Antibody Fv mutants against phosphoribosyl-ATP pyrophosphatase

The target is phosphoribosyl-ATP pyrophosphatase from Planctomycetota.

Target sequence: MPEDDVLNRLMSEIHNKAAQLPEKSYTTHLIRGGVEKMGAKILEEAAEVVDAAEKSTASDNDHLVYEACDVLYHLWVLLGSRGVTVDDLRRELQRREGTSGLEEKASRKAPDAT

Starting Fv, numbered sequentially along each chain: VH: QVQLVQSGAEVKKPGSSVKVSCKASGGSFSTKAISWVRQAPGQGLEYLGYILPLFDHARYNQKFKGRVTITADKSTSTAYMELSSLRSEDTAVYYCARDISFSSREPKRAYWGQGTMVTVSS VL: DVVMTQSPLSLPVTLGQPASISCRSSQSLADYFGRQLLYWFQQRPGQSPRRLIYKASNRDSGVPDRFSGSGSGTDFTLKISRVEAEDVGVYYCMQSLFGPATFGQGTKLEIK

Computed backbone of the complex, before any changes:
């Protein structure tokens, strides 16, 4: 019933911003900057994820998670500006699981590597 | 521990190009944004652009688009800034810098090179 | 480009007295998560810049506690509670929320 998934709520908020383009919104600034500006931010935050991963310890991933959420936000902005939903992403990943399931059955008849 | 060492001062004629190097030591290189900032004599700071060496991705201040090229060599941990079609107005100290701004929760230390004076005169 | 406006541009101060520098941006510097992507730099005579404050109000490691930053949205302030001789130099605010990053004009702090 209600969407309680924060990733869906974030995407819905971005769809609303893409439709309304409120003047004092960073999300509006990104969308009006086009794919090039949104893409640049995705790359910037992805570099931060890799940097955070190099510094993280096995028991302390707070920085990695923090930077990953910045990537998710900017990725969601690009995707949402094009009308993509979280359900679109789920369907594509589910499609890959179904295909892999059939291919996995076929490969199990072949001799196993050790 | 992190250190940014720039190439030496240059005197150039109008219409030529200059390429300034910035060698990073201490710590990781490829995941860091390397920015270039200049300062004309007696003037303020002006941002030129940056590179993400991990992705070989550079972006430029539109004021300098077409004249500035920023590159990096991960194998030597060195960033470069090349400015072409030099004019007398390009006379400035050119700085490389790392992590002068960031969005991450954990604070990052900012590092600046020593600056490279580029003089453009006939 | 986001315009950053500092005032005053020249700030003569008596040693030991407070100093205050204003920075105003042409757009709000709050990101989606409310983080204020505003930074303060000090440039002493003949030196490279040094960051003092990150994200509007956070003092960098090794920066004396007489320096403080405040503000949000479009209006930001750097304060020095008691000016010392070593504080002579030019102070710049910078925003990084909207590419390209942009600096204020600088505020020259001098001892009277």
């Amino acid at each position: 019933m209600p969407e309680d998934d924060v990733l869906n709520r974030l995407m819905s908020e971005i769809h609303n911003k893409a439709a309304q383009l409120p003047e004092k919104s960073y999300t509006t600034h990104l969308i009006r900057g086009g794919v090039e500006k949104m893409g640049a931010k995705i790359l910037e935050e992805a570099a931060e994820v890799v940097d955070a991963a190099e510094k993280s310890t096995a028991s302390d991933n707070d920085h990695l998670v923090y930077e990953a959420c910045d990537v998710l936000y900017h990725l969601w902005v690009l995707l949402g500006s094009r009308g993509v939903t979280v359900d679109d992403l789920r369907r594509e990943l589910q499609r890959r699981e179904g295909t892999s399931g059939l291919e996995e059955k076929a490969s199990r008849k072949a001799p196993d590597a050790t | 521990q992190v250190q940014l060492v720039q190439s030496g001062a240059e005197v150039k004629k109008p219409g030529s190009s200059v390429k300034v190097s910035c060698k990073a030591s201490g710590g990781s290189f490829s995941t860091k944004a390397i920015s270039w900032v200049r300062q004309a004599p007696g003037q303020g700071l002006e941002y030129l652009g940056y590179i993400l060496p991990l992705f070989d991705h550079a972006r430029y201040n539109q004021k300098f688009k077409g004249r500035v090229t920023i590159t990096a060599d991960k194998s030597t941990s060195t960033a470069y800034m090349e400015l072409s079609s030099l004019r007398s107005e390009d006379t400035a100290v050119y700085y490389c810098a790392r992590d002068i701004s960031f969005s991450s929760r954990e604070p990052k230390r900012a590092y600046w090179g020593q600056g490279t004076m580029v003089t453009v005169s006939s | 480009d986001v315009v950053m406006t500092q005032s005053p541009l020249s700030l003569p101060v008596t040693l030991g007295q407070p100093a205050s520098i204003s920075c105003r941006s042409s757009q709000s510097l709050a990101d989606y998560f409310g983080r204020q992507l505003l930074y303060w730099f000090q440039q002493r005579p003949g030196q490279s810049p040094r960051r003092l404050i990150y994200k509007a109000s956070n003092r960098d490691s090794g920066v004396p506690d007489r320096f403080s930053g405040s503000g949000s949205g479009t209006d930001f302030t750097l304060k020095i509670s008691r000016v010392e001789a070593e504080d002579v130099g030019v102070y710049y605010c910078m925003q990084s929320l909207f590419g390209p990053a942009t600096f204020g004009q600088g505020t020259k702090l001098e001892i009277k």

Every structure and outcome here is a computed prediction, and none comes from measurement.

The first mutant changes VH Phe102 to Val in CDR-H3, where the phenylalanine has no lasting contact with the target. With this substitution, binding rises, per model, and the mutant becomes the parent sequence, on which further substitutions are made and judged. The valine has no lasting contact either, while VH Ser103, Ser104 and Glu106 lose contacts with target Glu45, Glu67 and His63, respectively. The contacts do not explain the gain.

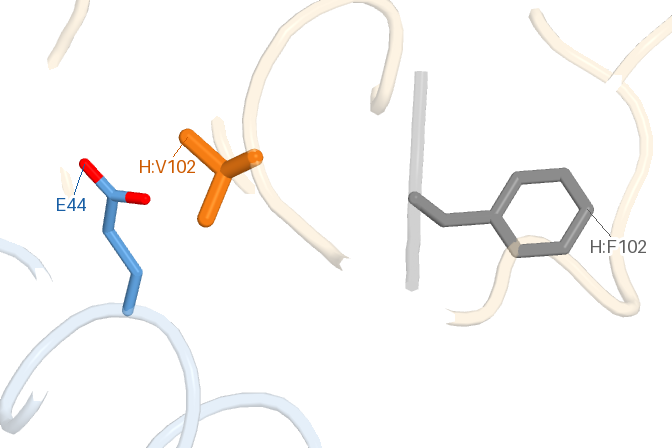
VH Phe102 to Val near target Glu44, with the old side chain overlaid in gray, the new one in orange and the target in blue. The close-ups each come from a single predicted structure, whose polar contacts are dashed; the description keeps to bonds found in a majority of the models.

Next, VL Phe33, which rests against target Tyr73 from CDR-L1, becomes Ile. In that event, affinity is expected to increase, and the substitution joins the parent sequence. The isoleucine only grazes target Tyr66, but neighboring VL Tyr32 leaves target Leu10 and Glu13, settles against Tyr26 and hydrogen-bonds to Asp70. VH Lys32 loses its packing with target Asp51. The smaller side chain may help indirectly, by letting the adjacent tyrosine find a better seat.

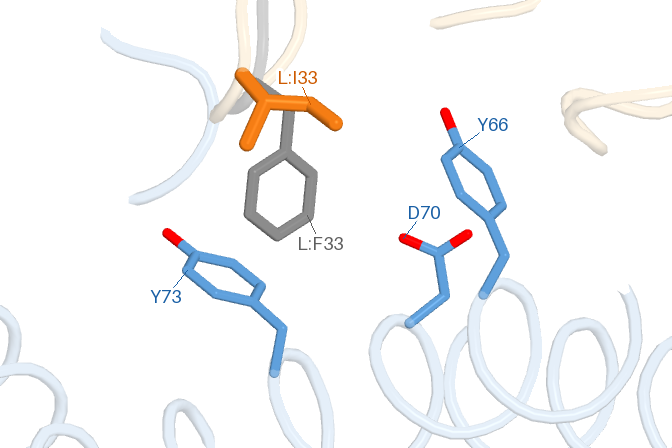
VL Phe33 to Ile, with target Tyr66, Asp70 and Tyr73.

This mutant combines VH Ser104 to His, VH Glu106 to Asp and VL Phe98 to Ser. The old serine skims target Glu48, His63 and Glu67, the glutamate lies against His63, and the phenylalanine meets Tyr26 and His29. Note on this set: predicted binding stays about put, and the parent sequence stands. VH His104 remains marginal, VH Asp106 has no stable contact, and VH Lys108 loses its salt bridges to target Glu48 and Asp51. VL Ser98 both touches and hydrogen-bonds to target His29, and VL Asp31 reaches target Tyr26. Gains and losses may cancel.

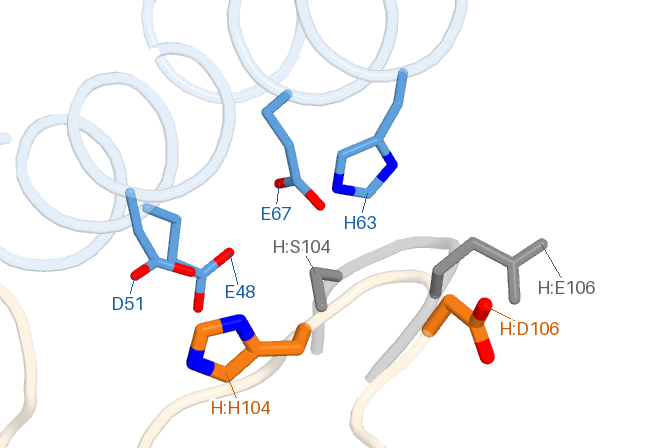
VH Ser104 to His and VH Glu106 to Asp, with target Glu48, Asp51, His63 and Glu67.

VH Phe55 to Tyr alters a CDR-H2 ring that covers Leu43, Ala46 and Ala47 on a target helix. Introducing the tyrosine decreases modelled affinity, so it is not kept. Of those three contacts only Leu43 survives, and VH Lys108 loses its packing with target Asp51. The nonpolar patch probably has neither room nor a hydrogen-bond partner for the added hydroxyl.

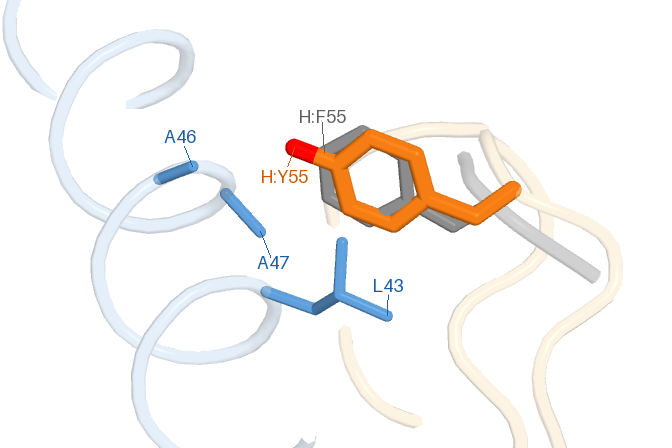
VH Phe55 to Tyr, with target Leu43, Ala46 and Ala47.

VL Tyr32 to Leu replaces a CDR-L1 residue that lies against target Tyr26 and Tyr73 and hydrogen-bonds to Asp70. With leucine tried here, binding drops sharply, per model, and the parent sequence keeps its tyrosine. Leucine still meets both target tyrosines and adds His74, but its side chain cannot hydrogen-bond. VH Lys108 again loses its packing with target Asp51. Hydrophobic contact alone seems insufficient here, which points to the hydroxyl, the flat ring or both.

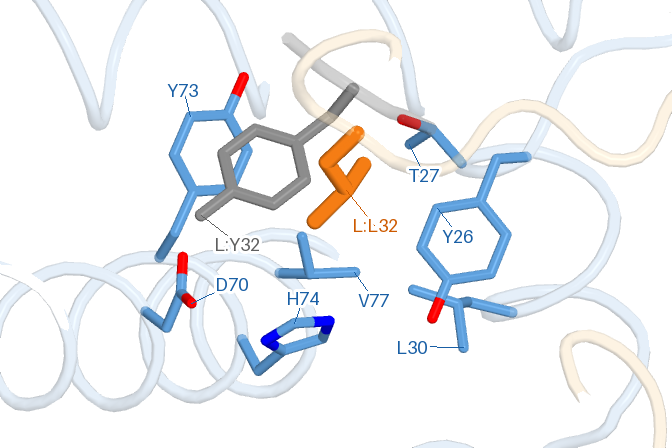
VL Tyr32 to Leu, among target residues including Tyr26, Asp70, Tyr73 and His74.

Three VH substitutions come together: Thr31 to Leu, Tyr50 to Arg and Ser104 to Arg. The threonine touches target Val50 and Asp51 and hydrogen-bonds to the latter, the tyrosine touches and hydrogen-bonds to Glu44, and the serine makes only glancing contacts. With all three in place, affinity is expected to decrease, and none is retained. VH Arg50 forms a salt bridge with target Glu44, and VH Arg104 with target Glu48 and Asp51. However, VH Leu31 lacks the hydrogen bond, VH Leu54 leaves target Val50, and VH Phe55 leaves target Ala46 and Ala47. The new charge pairs apparently cannot repay these losses, though no single substitution can be blamed.

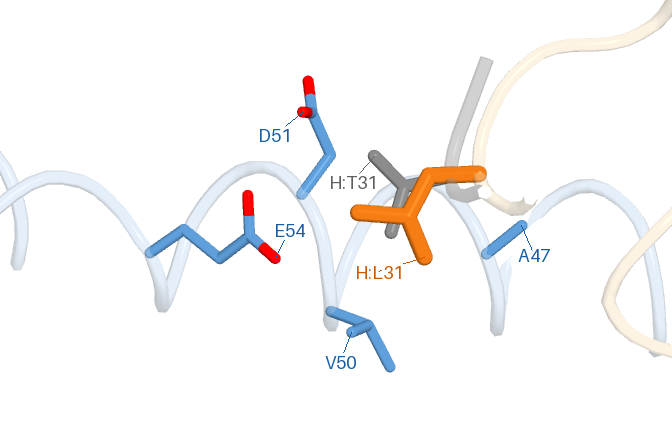
VH Thr31 to Leu, with target Ala47, Val50, Asp51 and Glu54.

VH Phe55 to Leu returns to the ring over target Leu43, Ala46 and Ala47. Note on this substitution: computed binding goes down, and the parent sequence is unchanged. Like tyrosine, leucine holds Leu43 and loses both alanines. Being nonpolar is evidently not enough, and the reach and shape of phenylalanine probably suit the shallow surface that the alanines form.

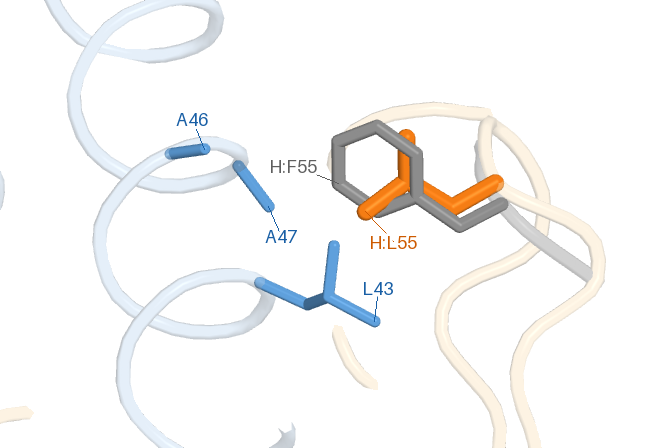
VH Phe55 to Leu, with target Leu43, Ala46 and Ala47.

The next mutant carries VH His57 to Phe, VH Glu106 to Arg and VL Arg59 to Leu. The histidine touches target Leu43, the glutamate touches His63, and the VL arginine has no stable target contact. Introducing the three increases predicted affinity, and all pass into the parent sequence. VH Phe57 spans target Ala40 and Leu43, while VH Arg106 keeps target His63 and adds a salt bridge to Asp60. VL Leu59 stays out of contact, and VH Lys32 regains its packing with target Asp51. Wider nonpolar coverage is a plausible cause, but this mutant does not separate the substitutions.

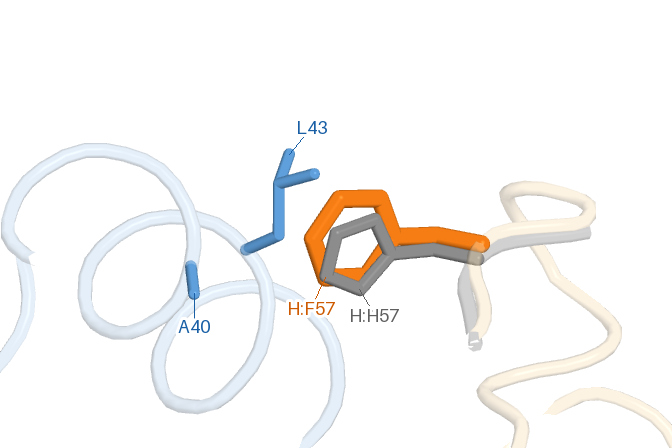
VH His57 to Phe, with target Ala40 and Leu43.

VH Arg106 to Glu reverses one of those changes, removing the arginine that pairs with target Asp60 and leans on His63. With the reversal, binding holds roughly steady, per model, and arginine stays in the parent sequence. Glutamate keeps the His63 contact without the salt bridge. Charge here seems to matter little, so the preceding gain more likely comes from VH Phe57, VL Leu59 or both.

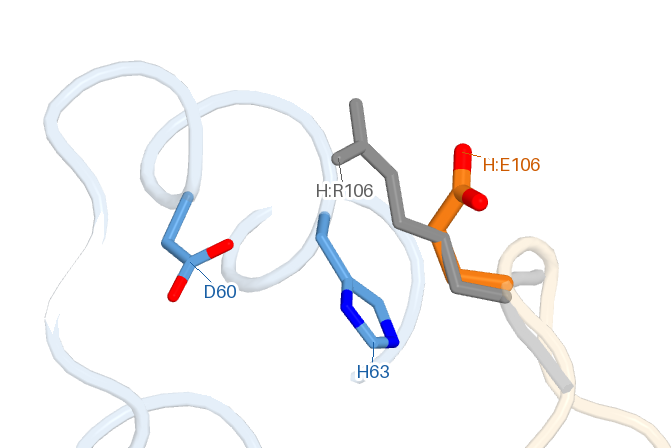
VH Arg106 to Glu, with target Asp60 and His63.

VH Arg105 to Gly strips the side chain from a CDR-H3 residue that lies along target Tyr66 and hydrogen-bonds through its backbone to Glu67. In this case affinity is expected to stay about the same, and the glycine is not adopted. It makes only faint contact with either target residue. The arginine's contacts may be worth little, or a more flexible loop may offset their loss.

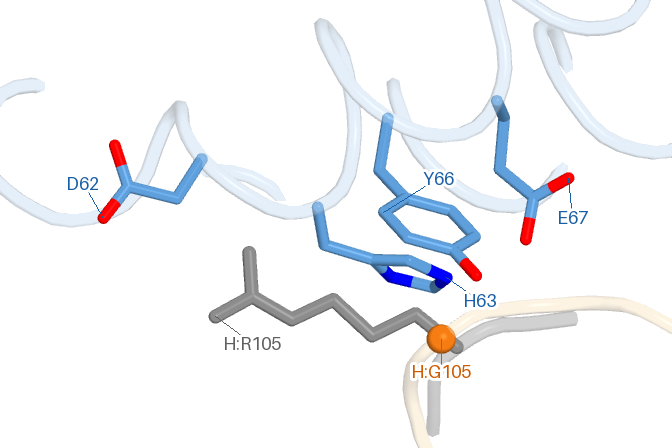
VH Arg105 to Gly, with target Asp62, His63, Tyr66 and Glu67.

Three arginines change at once: VH Arg59 to Lys, VH Arg105 to His and VL Arg35 to Glu. The first touches target Ala40, the second holds Tyr66 and Glu67, and the third hydrogen-bonds to Tyr66 and forms a salt bridge with Asp70. Note on the trio: predicted binding goes down, and the mutant is set aside. Both VH replacements preserve the old contacts, and VH Lys59 adds a salt bridge to target Glu36. VL Glu35 keeps the hydrogen bond but loses the pairing with target Asp70. VL Tyr32 slips off target His74, although VH Ser103 and VL Phe98 gain contacts. Placing an acid near target Asp70 is the likeliest cost, though it is not tested alone.

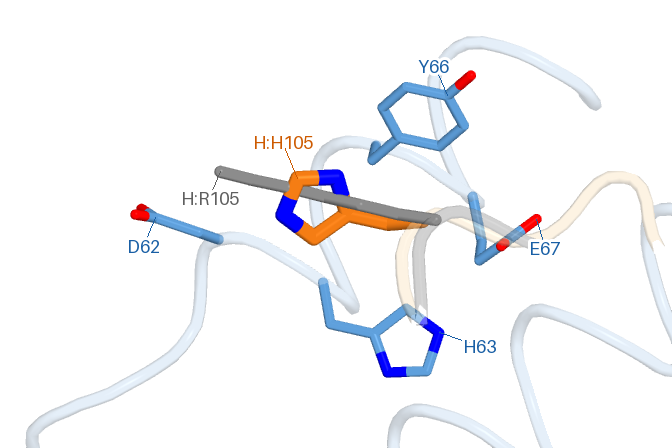
VH Arg105 to His, with target Asp62, His63, Tyr66 and Glu67.

In CDR-L1, VL Ala30 to Leu accompanies VL Tyr32 to Arg. The alanine brushes target Tyr26, while the tyrosine now sits among Tyr26, Tyr73 and His74 and bonds to Asp70. Introducing the pair greatly decreases modelled affinity, and neither is carried forward. VL Leu30 has no lasting contact. VL Arg32 forms a salt bridge with target Glu13 but keeps only Tyr73 of the former partners. The effect of VL Leu30 is unresolved, yet both mutants lacking VL Tyr32 suffer heavily, suggesting that its ring and hydrogen bond are hard to replace.

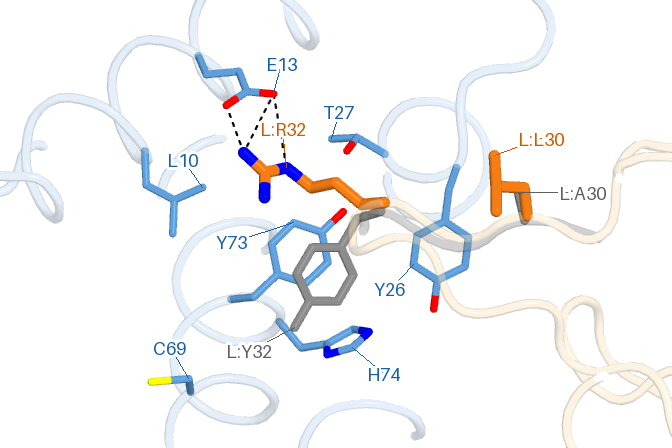
VL Tyr32 to Arg and VL Ala30 to Leu, among target residues including Glu13, Tyr26, Tyr73 and His74.

VH Arg106 to Ile is paired with VL Pro100 to Ile. The arginine contacts target Asp60 and His63, and the CDR-L3 proline has no stable target partner. With both tried together, binding rises, per model, and this mutant becomes the parent sequence. VH Ile106 keeps target His63 and gives up the salt bridge, while VL Ile100 remains out of contact. Elsewhere, VH Arg59 gains a salt bridge to target Glu44, and VL Phe98 gains target Tyr26 and Leu30. Replacing the proline may let CDR-L3 settle closer, but either substitution could be responsible.

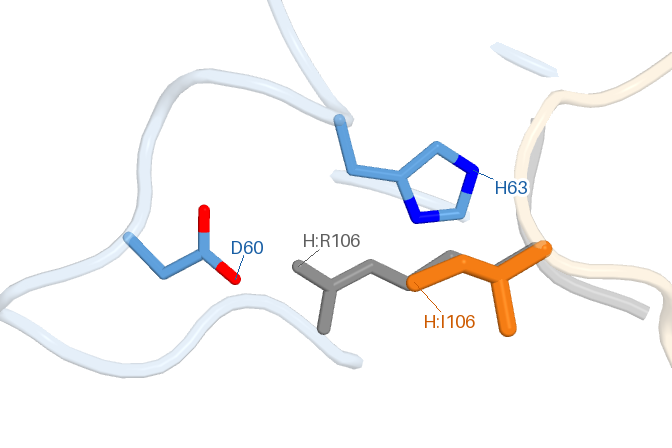
VH Arg106 to Ile, with target Asp60 and His63.

VH Phe57 to Tyr adds a hydroxyl to the ring over target Ala40 and Leu43. Given this substitution, affinity is predicted to stay about put, and phenylalanine is retained. Tyrosine makes the same two contacts. In contrast to VH position 55, this site probably lets the hydroxyl point toward solvent.

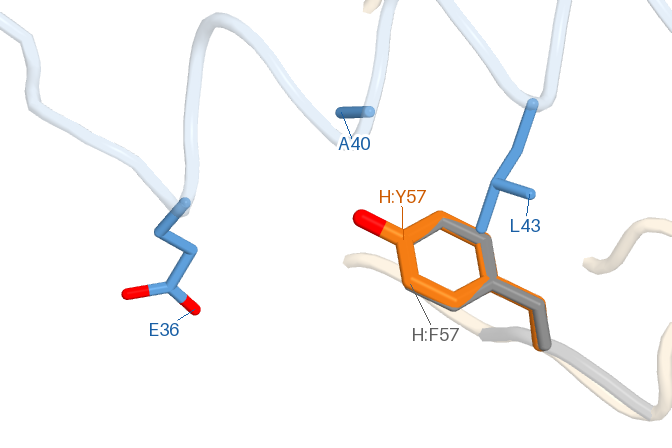
VH Phe57 to Tyr, with target Glu36, Ala40 and Leu43.

VH Leu52 to Lys comes with VH Ser103 to Lys. The leucine rests on target Leu43 and Glu44, and the serine lightly meets Glu45, Tyr66 and Asp70. Note on the two lysines: computed binding goes down, so the parent sequence stands. VH Lys52 touches target Glu44 and Ala47 and pairs with Glu48, but both it and VH Phe55 lose target Leu43. VH Lys103 pairs with target Glu45 while approaching the like-charged Lys41. Lost nonpolar packing, repulsion or both may outweigh the salt bridges.

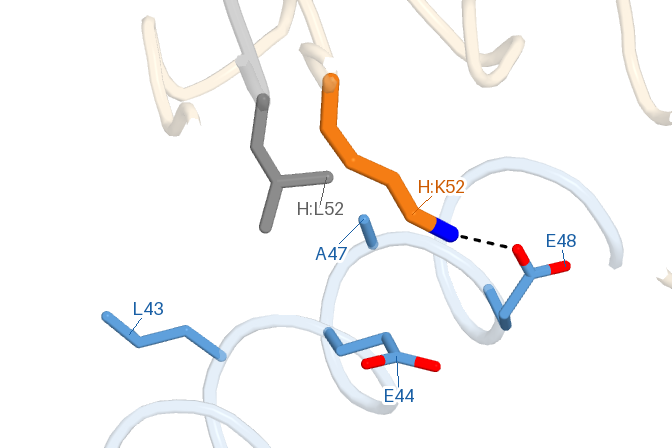
VH Leu52 to Lys, with target Leu43, Glu44, Ala47 and Glu48.

VL Ala30 to Asp puts a charge where alanine just reaches target Tyr26. Introducing it leaves predicted affinity essentially unchanged, and alanine stays. The aspartate touches Tyr26 just as lightly, consistent with a position at the rim of the interface.

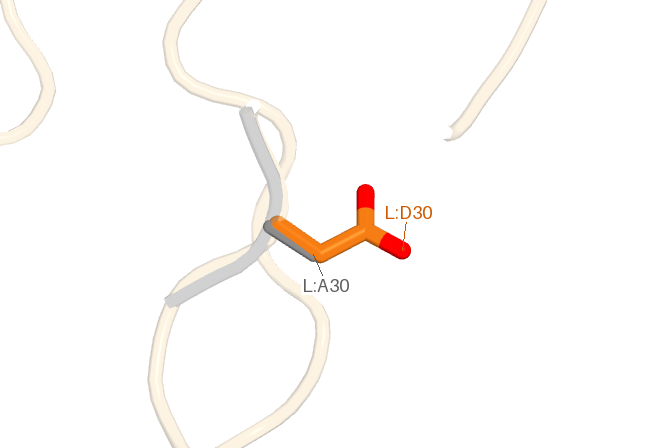
VL Ala30 to Asp, with no target residue near enough to be drawn.

The best design is the parent sequence carrying VH His57 to Phe, Phe102 to Val and Glu106 to Ile, together with VL Phe33 to Ile, Arg59 to Leu and Pro100 to Ile. It is predicted to bind far better than the starting Fv, and its interface is modelled with confidence.

Final Fv: VH: QVQLVQSGAEVKKPGSSVKVSCKASGGSFSTKAISWVRQAPGQGLEYLGYILPLFDFARYNQKFKGRVTITADKSTSTAYMELSSLRSEDTAVYYCARDISVSSRIPKRAYWGQGTMVTVSS VL: DVVMTQSPLSLPVTLGQPASISCRSSQSLADYIGRQLLYWFQQRPGQSPRRLIYKASNLDSGVPDRFSGSGSGTDFTLKISRVEAEDVGVYYCMQSLFGIATFGQGTKLEIK

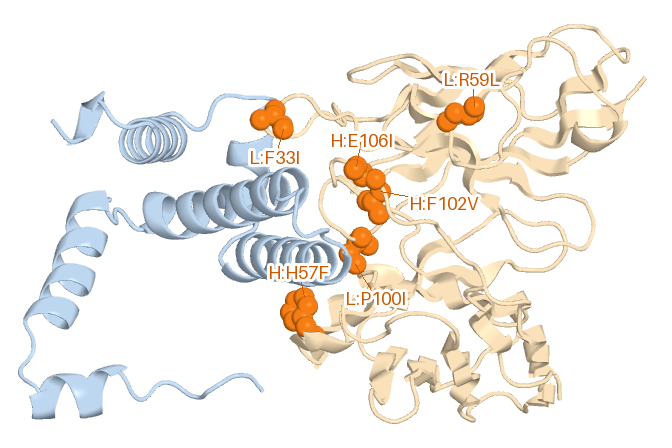
The whole final complex, with the target in pale blue, the binder in pale orange and the side chains that differ from the start as orange spheres.

Against this target, the predictions favor two anchors. One is VL Tyr32, with its ring among target Tyr26, Tyr73 and His74 and a hydrogen bond to Asp70, supported by Ile rather than Phe at VL 33 and probably by a positive charge at VL 35. The other is a nonpolar CDR-H2 surface over target Ala40, Leu43, Ala46, Ala47 and Val50, with Phe at VH 55, Phe or Tyr at VH 57, and leucines at VH 52 and 54.

Around these, the favored design meets target Glu44, Glu48, Asp51 and Glu54 with polar or basic VH residues, including Thr31, Lys32, Tyr50, Arg59 and Lys108, and lays VL Phe98 against target Tyr26, His29 and Leu30. Val is preferred to Phe at VH 102, while VH 105 and 106 appear tolerant. The predictions argue against replacing VL Tyr32 or VH Phe55, against an acid facing target Asp70, and against adding salt bridges at the expense of close nonpolar packing.